Substitutions in a Minibinder Against a CopG Family Regulator

The target is a CopG family transcriptional regulator from Acidobacteriota.

Target sequence: MTLSPEQEAQLQRIARRTGRNTETLAQEAIDHLLEHEERFIEAVEKGLASLDRGEFISHQEVKRRIESLLES

Starting binder sequence: SEEELEKVIKILKEIAEEGDGELQEKGEKLIKLLKELYEERGKKVAMEKIRELAEEFLEFSEEVYETQGFRPEMQVAYNFMLALIKVLVENQ

Backbone model:
């Protein structure tokens, strides 16, 4: 995996300002992305398990849940 | 996963094909948005784009229910869409 010169320069600037290692900053960014992907996978799997138990949701309930997500 | 995305797309296409031309057009627009935002799910996406996806999905879903009734396979699409919108919003 290769960073662009601009990305490398940005990491170095942040590292200098924060006193942190550029490798650590990059690893934390990757960890954050992977954490979000894991949360997506978990949400899908949880819903599929609920569906396997016959726990159906109505269109109106889906609408309510989506509207709630957009509000927050 | 890509496998789950393709399953949802297949379901939406099959349901749309059982409807009239308006439902088919809604389905095509929805699928295009779904693919785009799925690819961007790990990035910051404008809230207006997330709302557009949600609106298109709910309009499609309402039309399906009103014209075809309860479709058990829509449950898979509901689950996937809820998970996708949640992640997209959380990246804000």
């Amino acid at each position: 995996m290769t960073l662009s010169p601009e990305q490398e320069a940005q990491l170095q600037r942040i590292a200098r300002r924060t006193g942190r290692n550029t490798e650590t900053l990059a690893q934390e960014a990757i960890d954050h992305l992977l954490e979000h992907e894991e949360r997506f996978i978990e949400a899908v799997e949880k819903g599929l398990a609920s569906l396997d138990r016959g726990e159906f949701i109505s269109h109106q309930e889906v609408k309510r849940r989506i509207e709630s997500l957009l509000e927050s | 996963s890509e496998e789950e995305l393709e399953k949802v797309i297949k379901i939406l296409k099959e349901i749309a094909e059982e409807g009239d031309g308006e439902l088919q057009e809604k389905g095509e627009k929805l699928i295009k948005l779904l693919k785009e935002l799925y690819e961007e799910r790990g990035k910051k996406v404008a809230m207006e784009k997330i709302r557009e996806l949600a609106e298109e999905f709910l309009e499609f879903s309402e039309e399906v229910y009103e014209t075809q009734g309860f479709r058990p396979e829509m449950q898979v699409a509901y689950n996937f869409m809820l998970a996708l919108i949640k992640v997209l919003v959380e990246n804000q």

Every structure here is modeled, and every verdict on binding is a prediction drawn from those models, not a measurement.

What happens when the starting binder, our first reference, takes Ile50→Thr, Phe57→Trp and Ala83→Met? The result is a predicted loss. In helix 3, Phe57 rested against target Ile66, which tryptophan only grazes, while position 50 stays marginal. In helix 4, Met83 keeps alanine's partners, target Phe40, Ala43 and Val44. The larger side chains may fit poorly, but none can be blamed alone.

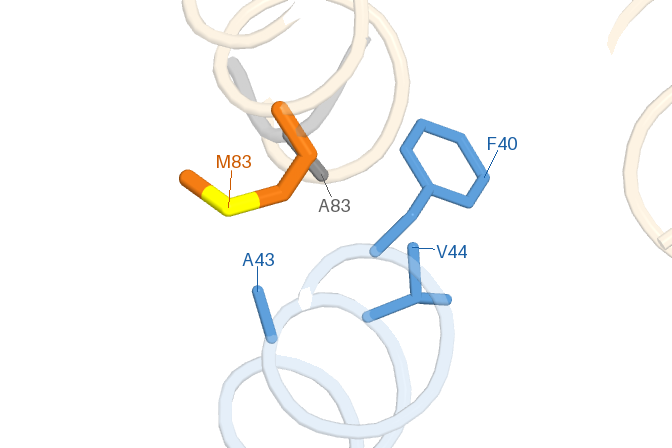
Ala83→Met beside target Phe40, Ala43 and Val44, with the old side chain gray, the new one orange and target residues blue. Dashes in these pictures mark polar contacts in a single prediction; the text follows the consensus of the predictions, so the two can differ.

How does a candidate with Gly42→Leu, Met47→Ile and Leu82→Tyr compare? Predicted binding is about the same, so the reference stays. Leu42, in a loop, reaches target Glu37, and Tyr82 in helix 4 adds target Leu69 to its contact with Arg65. Ile47, however, largely gives up methionine's hold on target Leu70, so the effects may cancel.

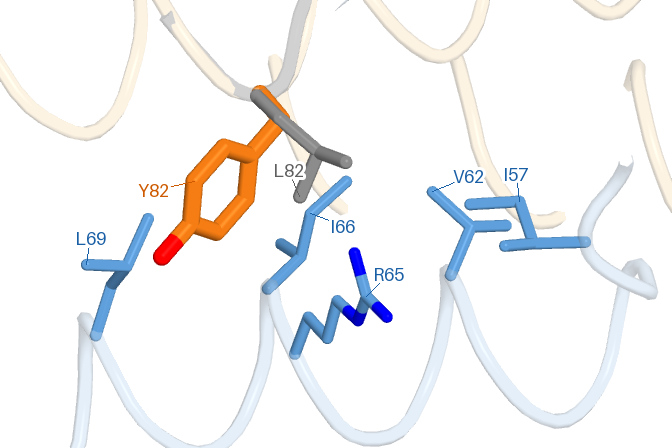
Leu82→Tyr amid target Ile57, Val62, Arg65, Ile66 and Leu69.

What about Gly42→His with Tyr65→Leu? This pair brings a predicted gain and becomes the reference. Where glycine only brushed target Leu33, histidine lies against target Leu33, His36 and Glu37 and hydrogen-bonds to the glutamate. A polar ring plausibly suits this partly greasy, partly charged patch. Leu65 in helix 3 also meets target His59, whereas tyrosine had no steady partner, so either substitution could be responsible.

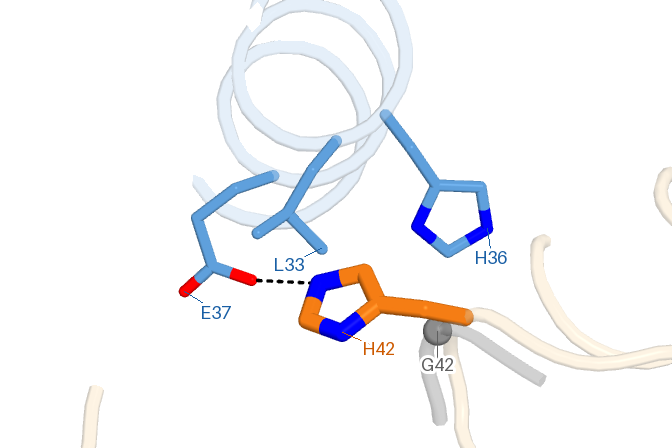
Gly42→His beside target Leu33, His36 and Glu37.

What do Glu4→Asn, Ala46→Pro and Pro72→Lys do together? They give a predicted gain, and all are carried forward. The contacts do not explain it: Asn4 in helix 1 merely skims target Val44 and Leu48, and positions 46 and 72 have no steady partner on either side of this comparison. An effect on the binder's own shape is possible.

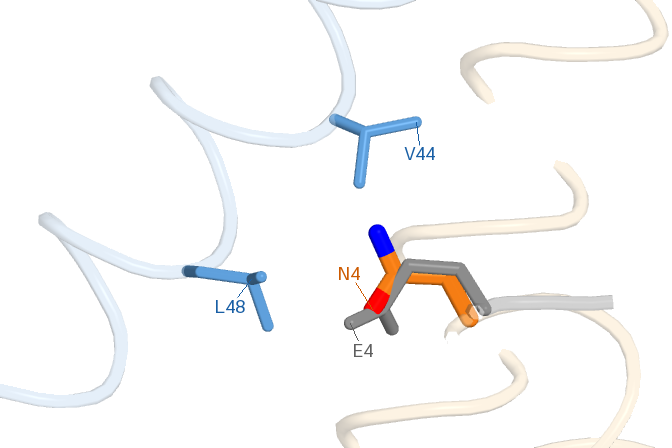
Glu4→Asn near target Val44 and Leu48.

Where do Leu58→Ala, Gln75→Met and Glu90→His lead? To a predicted loss. Alanine lacks leucine's reach from helix 3 to target Lys63 and Ile66. In helix 4, Met75 still meets target Leu51 and Phe56 but cannot supply glutamine's hydrogen bond to the backbone of target Ile57, and His90 reduces a salt bridge with target Arg39 to simple contact. Any of these could matter.

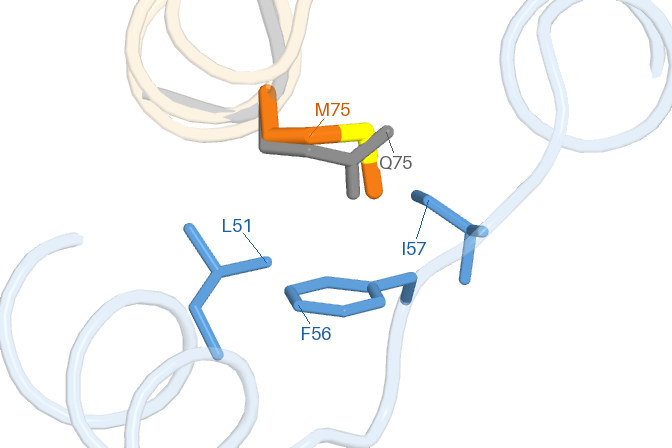
Gln75→Met beside target Leu51, Phe56 and Ile57.

How does the binder respond to Ala54→Thr, Ile85→Val and Asn91→Lys? The prediction holds level, and the reference stands. The shorter Val85 lets go of target Ile66 just as Thr54 settles against it, perhaps in compensation. Lys91 stays against target His36 without asparagine's hydrogen bond.

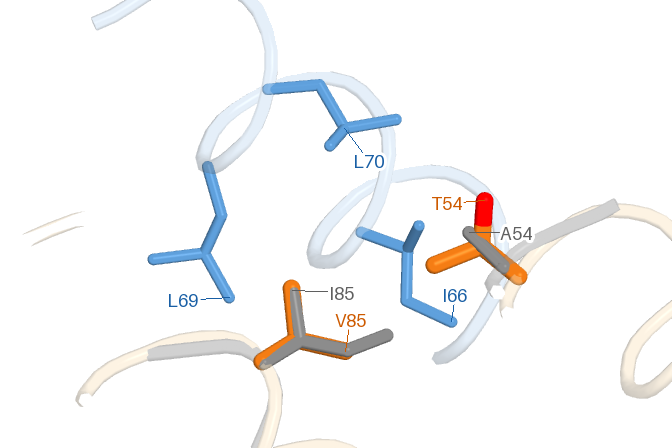
Ile85→Val and Ala54→Thr near target Ile66, Leu69 and Leu70.

What does Tyr38→Trp, in helix 2, do alone? It produces a predicted loss. Either ring rests on target Phe40, but with tryptophan, binder His42 loses its packing and hydrogen bond with target His36, and binder Ala83 parts from target Val44. The bulkier ring seems to disturb neighboring contacts.

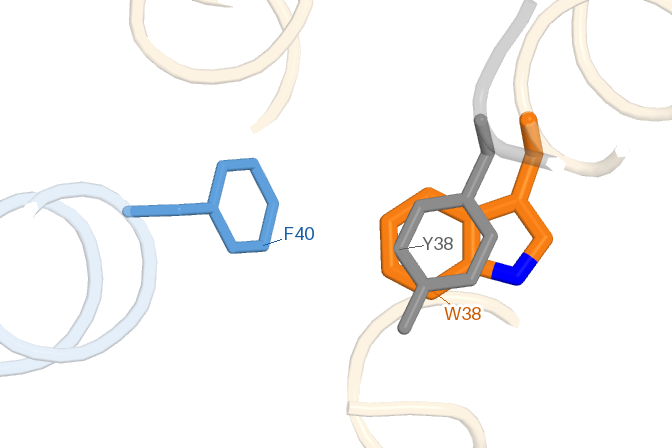
Tyr38→Trp beside target Phe40.

And if helix 3 takes Arg51→Tyr and Glu62→Tyr? Predicted binding hardly moves, and neither is kept. Tyr51 meets target Leu70 as arginine did, while Tyr62 sits more fully against target His59 than glutamate. Extra contact is evidently not enough in itself.

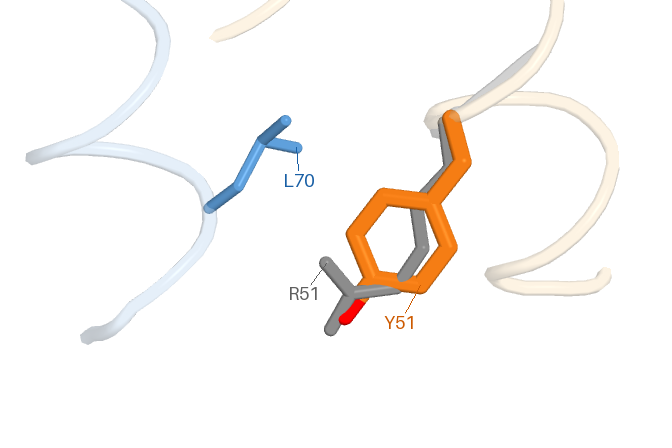
Arg51→Tyr beside target Leu70.

Does Met47→Leu, in the same helix, change the picture? The prediction is essentially unchanged, so methionine stays. Leucine only skims target Leu70, but binder Ile50 now leans on that residue and may cover for it.

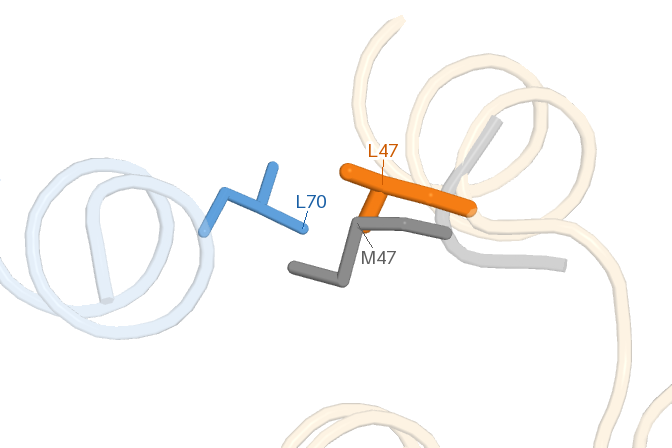
Met47→Leu near target Leu70.

What comes of Ile85→Leu in helix 4? There is neither a predicted gain nor a loss, and isoleucine remains. Moving the side chain's branch preserves contact with target Ile66 and drops Leu69. The earlier valine did the reverse, suggesting that this position need not hold both.

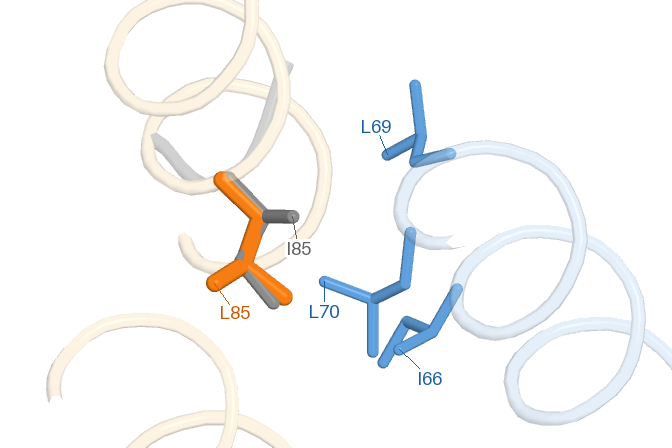
Ile85→Leu near target Ile66, Leu69 and Leu70.

How does a candidate combining Leu58→Val, Phe80→Leu and Asn91→Leu fare? It suffers a large predicted loss. Val58 no longer reaches target Ile66, Leu80 leaves target Phe40 for Val44, and Leu91 touches target His36 and Phe40 but forms no hydrogen bond. Binder His42 also loses its hydrogen bonds to target His36 and Glu37. The causes cannot be separated, though both shorter replacements for Leu58 have now accompanied losses.

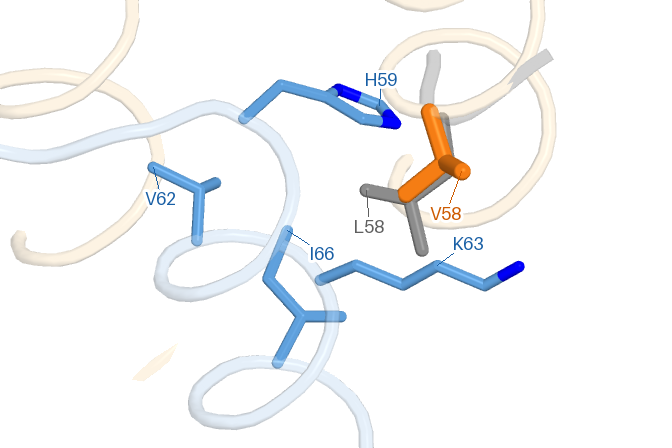
Leu58→Val amid target His59, Val62, Lys63 and Ile66.

What of Asn91→Asp by itself? It ties with the reference in predicted binding and is set aside. Aspartate, similar in shape to asparagine, keeps the hydrogen bond to target His36 while losing the packing. Since lysine was also tolerated, this end of helix 4 appears to accept varied polar residues.

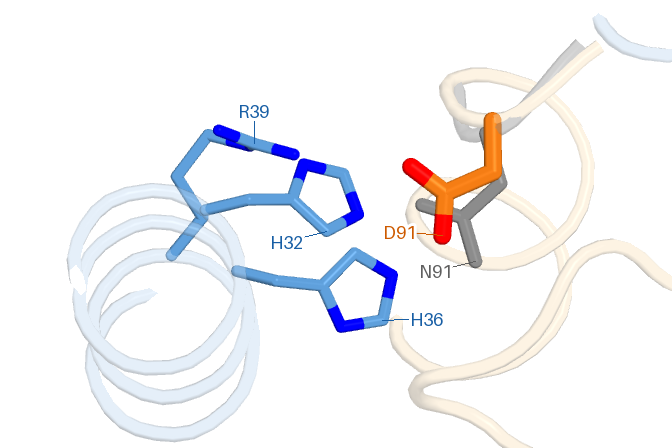
Asn91→Asp near target His32, His36 and Arg39.

What follows from Ala83→Val in helix 4? A predicted gain, making this candidate the reference. Valine faces the same target Phe40, Ala43 and Val44 with more nonpolar surface. Along the helix, binder Val76, Phe80 and Leu82 pick up target Leu48, Val44 and Val62 respectively, although some packing against target His36 goes. A compact branch probably fills this site well, whereas the earlier methionine may have been too long.

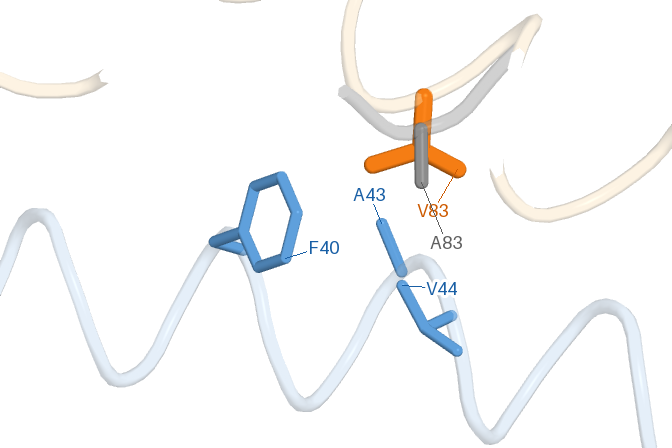
Ala83→Val beside target Phe40, Ala43 and Val44.

How do Glu18→Lys, Ser61→Gly and Asn79→Val play out? They come out even in the prediction and are not adopted. Val79 trades a hydrogen bond to the backbone of target Val44 for nonpolar contact with target Leu48 and Leu51. Gly61 forfeits serine's hydrogen bond to target His59, and position 18 has no steady partner. New packing may offset the missing bonds.

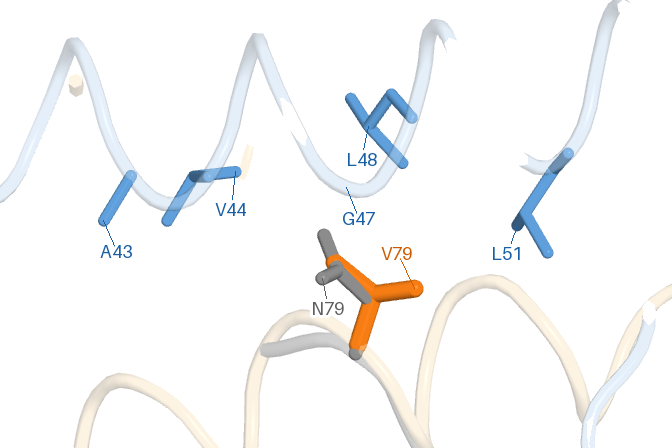
Asn79→Val amid target Ala43, Val44, Gly47, Leu48 and Leu51.

What if Asn79→Val is paired with Lys86→Asp instead? The predicted loss is large, and the binder cannot be placed reliably, so its new contacts are unknown. Because Val79 was tolerated before, suspicion falls on Asp86, though it is not tested alone. Lysine's long hydrocarbon stem lay against target Leu69, a role that a short, negatively charged side chain would fill poorly.

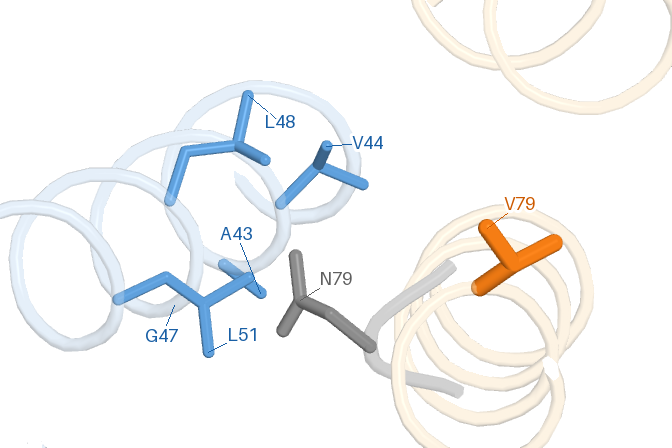
Asn79→Val laid onto the reference's pose, with target Ala43, Val44, Gly47, Leu48 and Leu51.

What is the effect of Glu62→Val with Val87→Leu? Predicted binding stays much as it was, and the reference is retained. Val62 closes on target His59, and Leu87 adds target His36 to its contact with Phe40. Binder Arg41 meanwhile slips off target Phe40, possibly balancing the additions.

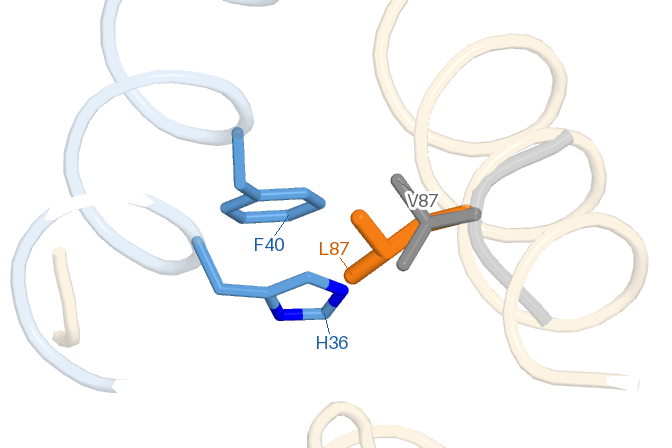
Val87→Leu beside target His36 and Phe40.

The best design carries Glu4→Asn, Gly42→His, Ala46→Pro, Tyr65→Leu, Pro72→Lys and Ala83→Val. It shows a large predicted gain over the start, and its interface is modeled with confidence.

Final binder sequence: SEENLEKVIKILKEIAEEGDGELQEKGEKLIKLLKELYEERHKKVPMEKIRELAEEFLEFSEEVLETQGFRKEMQVAYNFMLVLIKVLVENQ

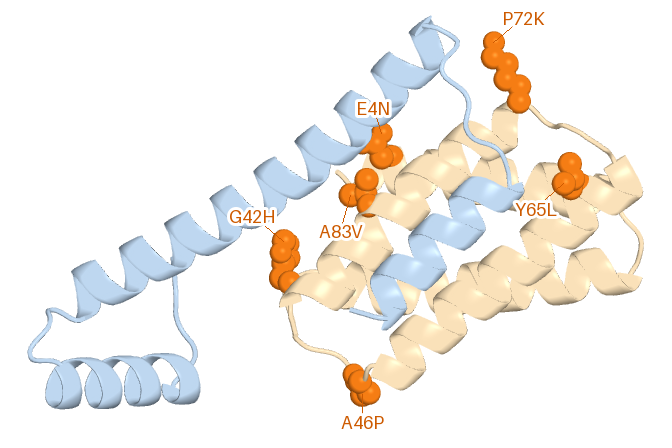
The final complex, with the target pale blue, the binder pale orange and side chains that differ from the start as orange spheres.

So what does this target want? The predictions favor a largely nonpolar face on binder helix 4, with Phe80, Val83, Leu84 and Val87 gathered around target Phe40, assisted by Tyr38 from helix 2. Compact valine at 83 is the only gain traced to a single substitution. Binder Leu58, Tyr78, Leu82, Ile85 and Lys86 cover the target's stretch from Val62 to Leu69, where hydrocarbon reach appears useful.

Around this core, the favored design places hydrogen-bonding side chains: binder His42 at target His36 and Glu37, and binder Gln75 at the backbone of target Ile57. Binder positions 47, 51, 62, 85 and 91 tolerate some variation without predicted benefit. The predictions argue against tryptophan at 38 and, less certainly because the substitutions came in groups, against shortening Leu58, enlarging Phe57, removing the ring at 80, or placing methionine at 75 or 83 or aspartate at 86.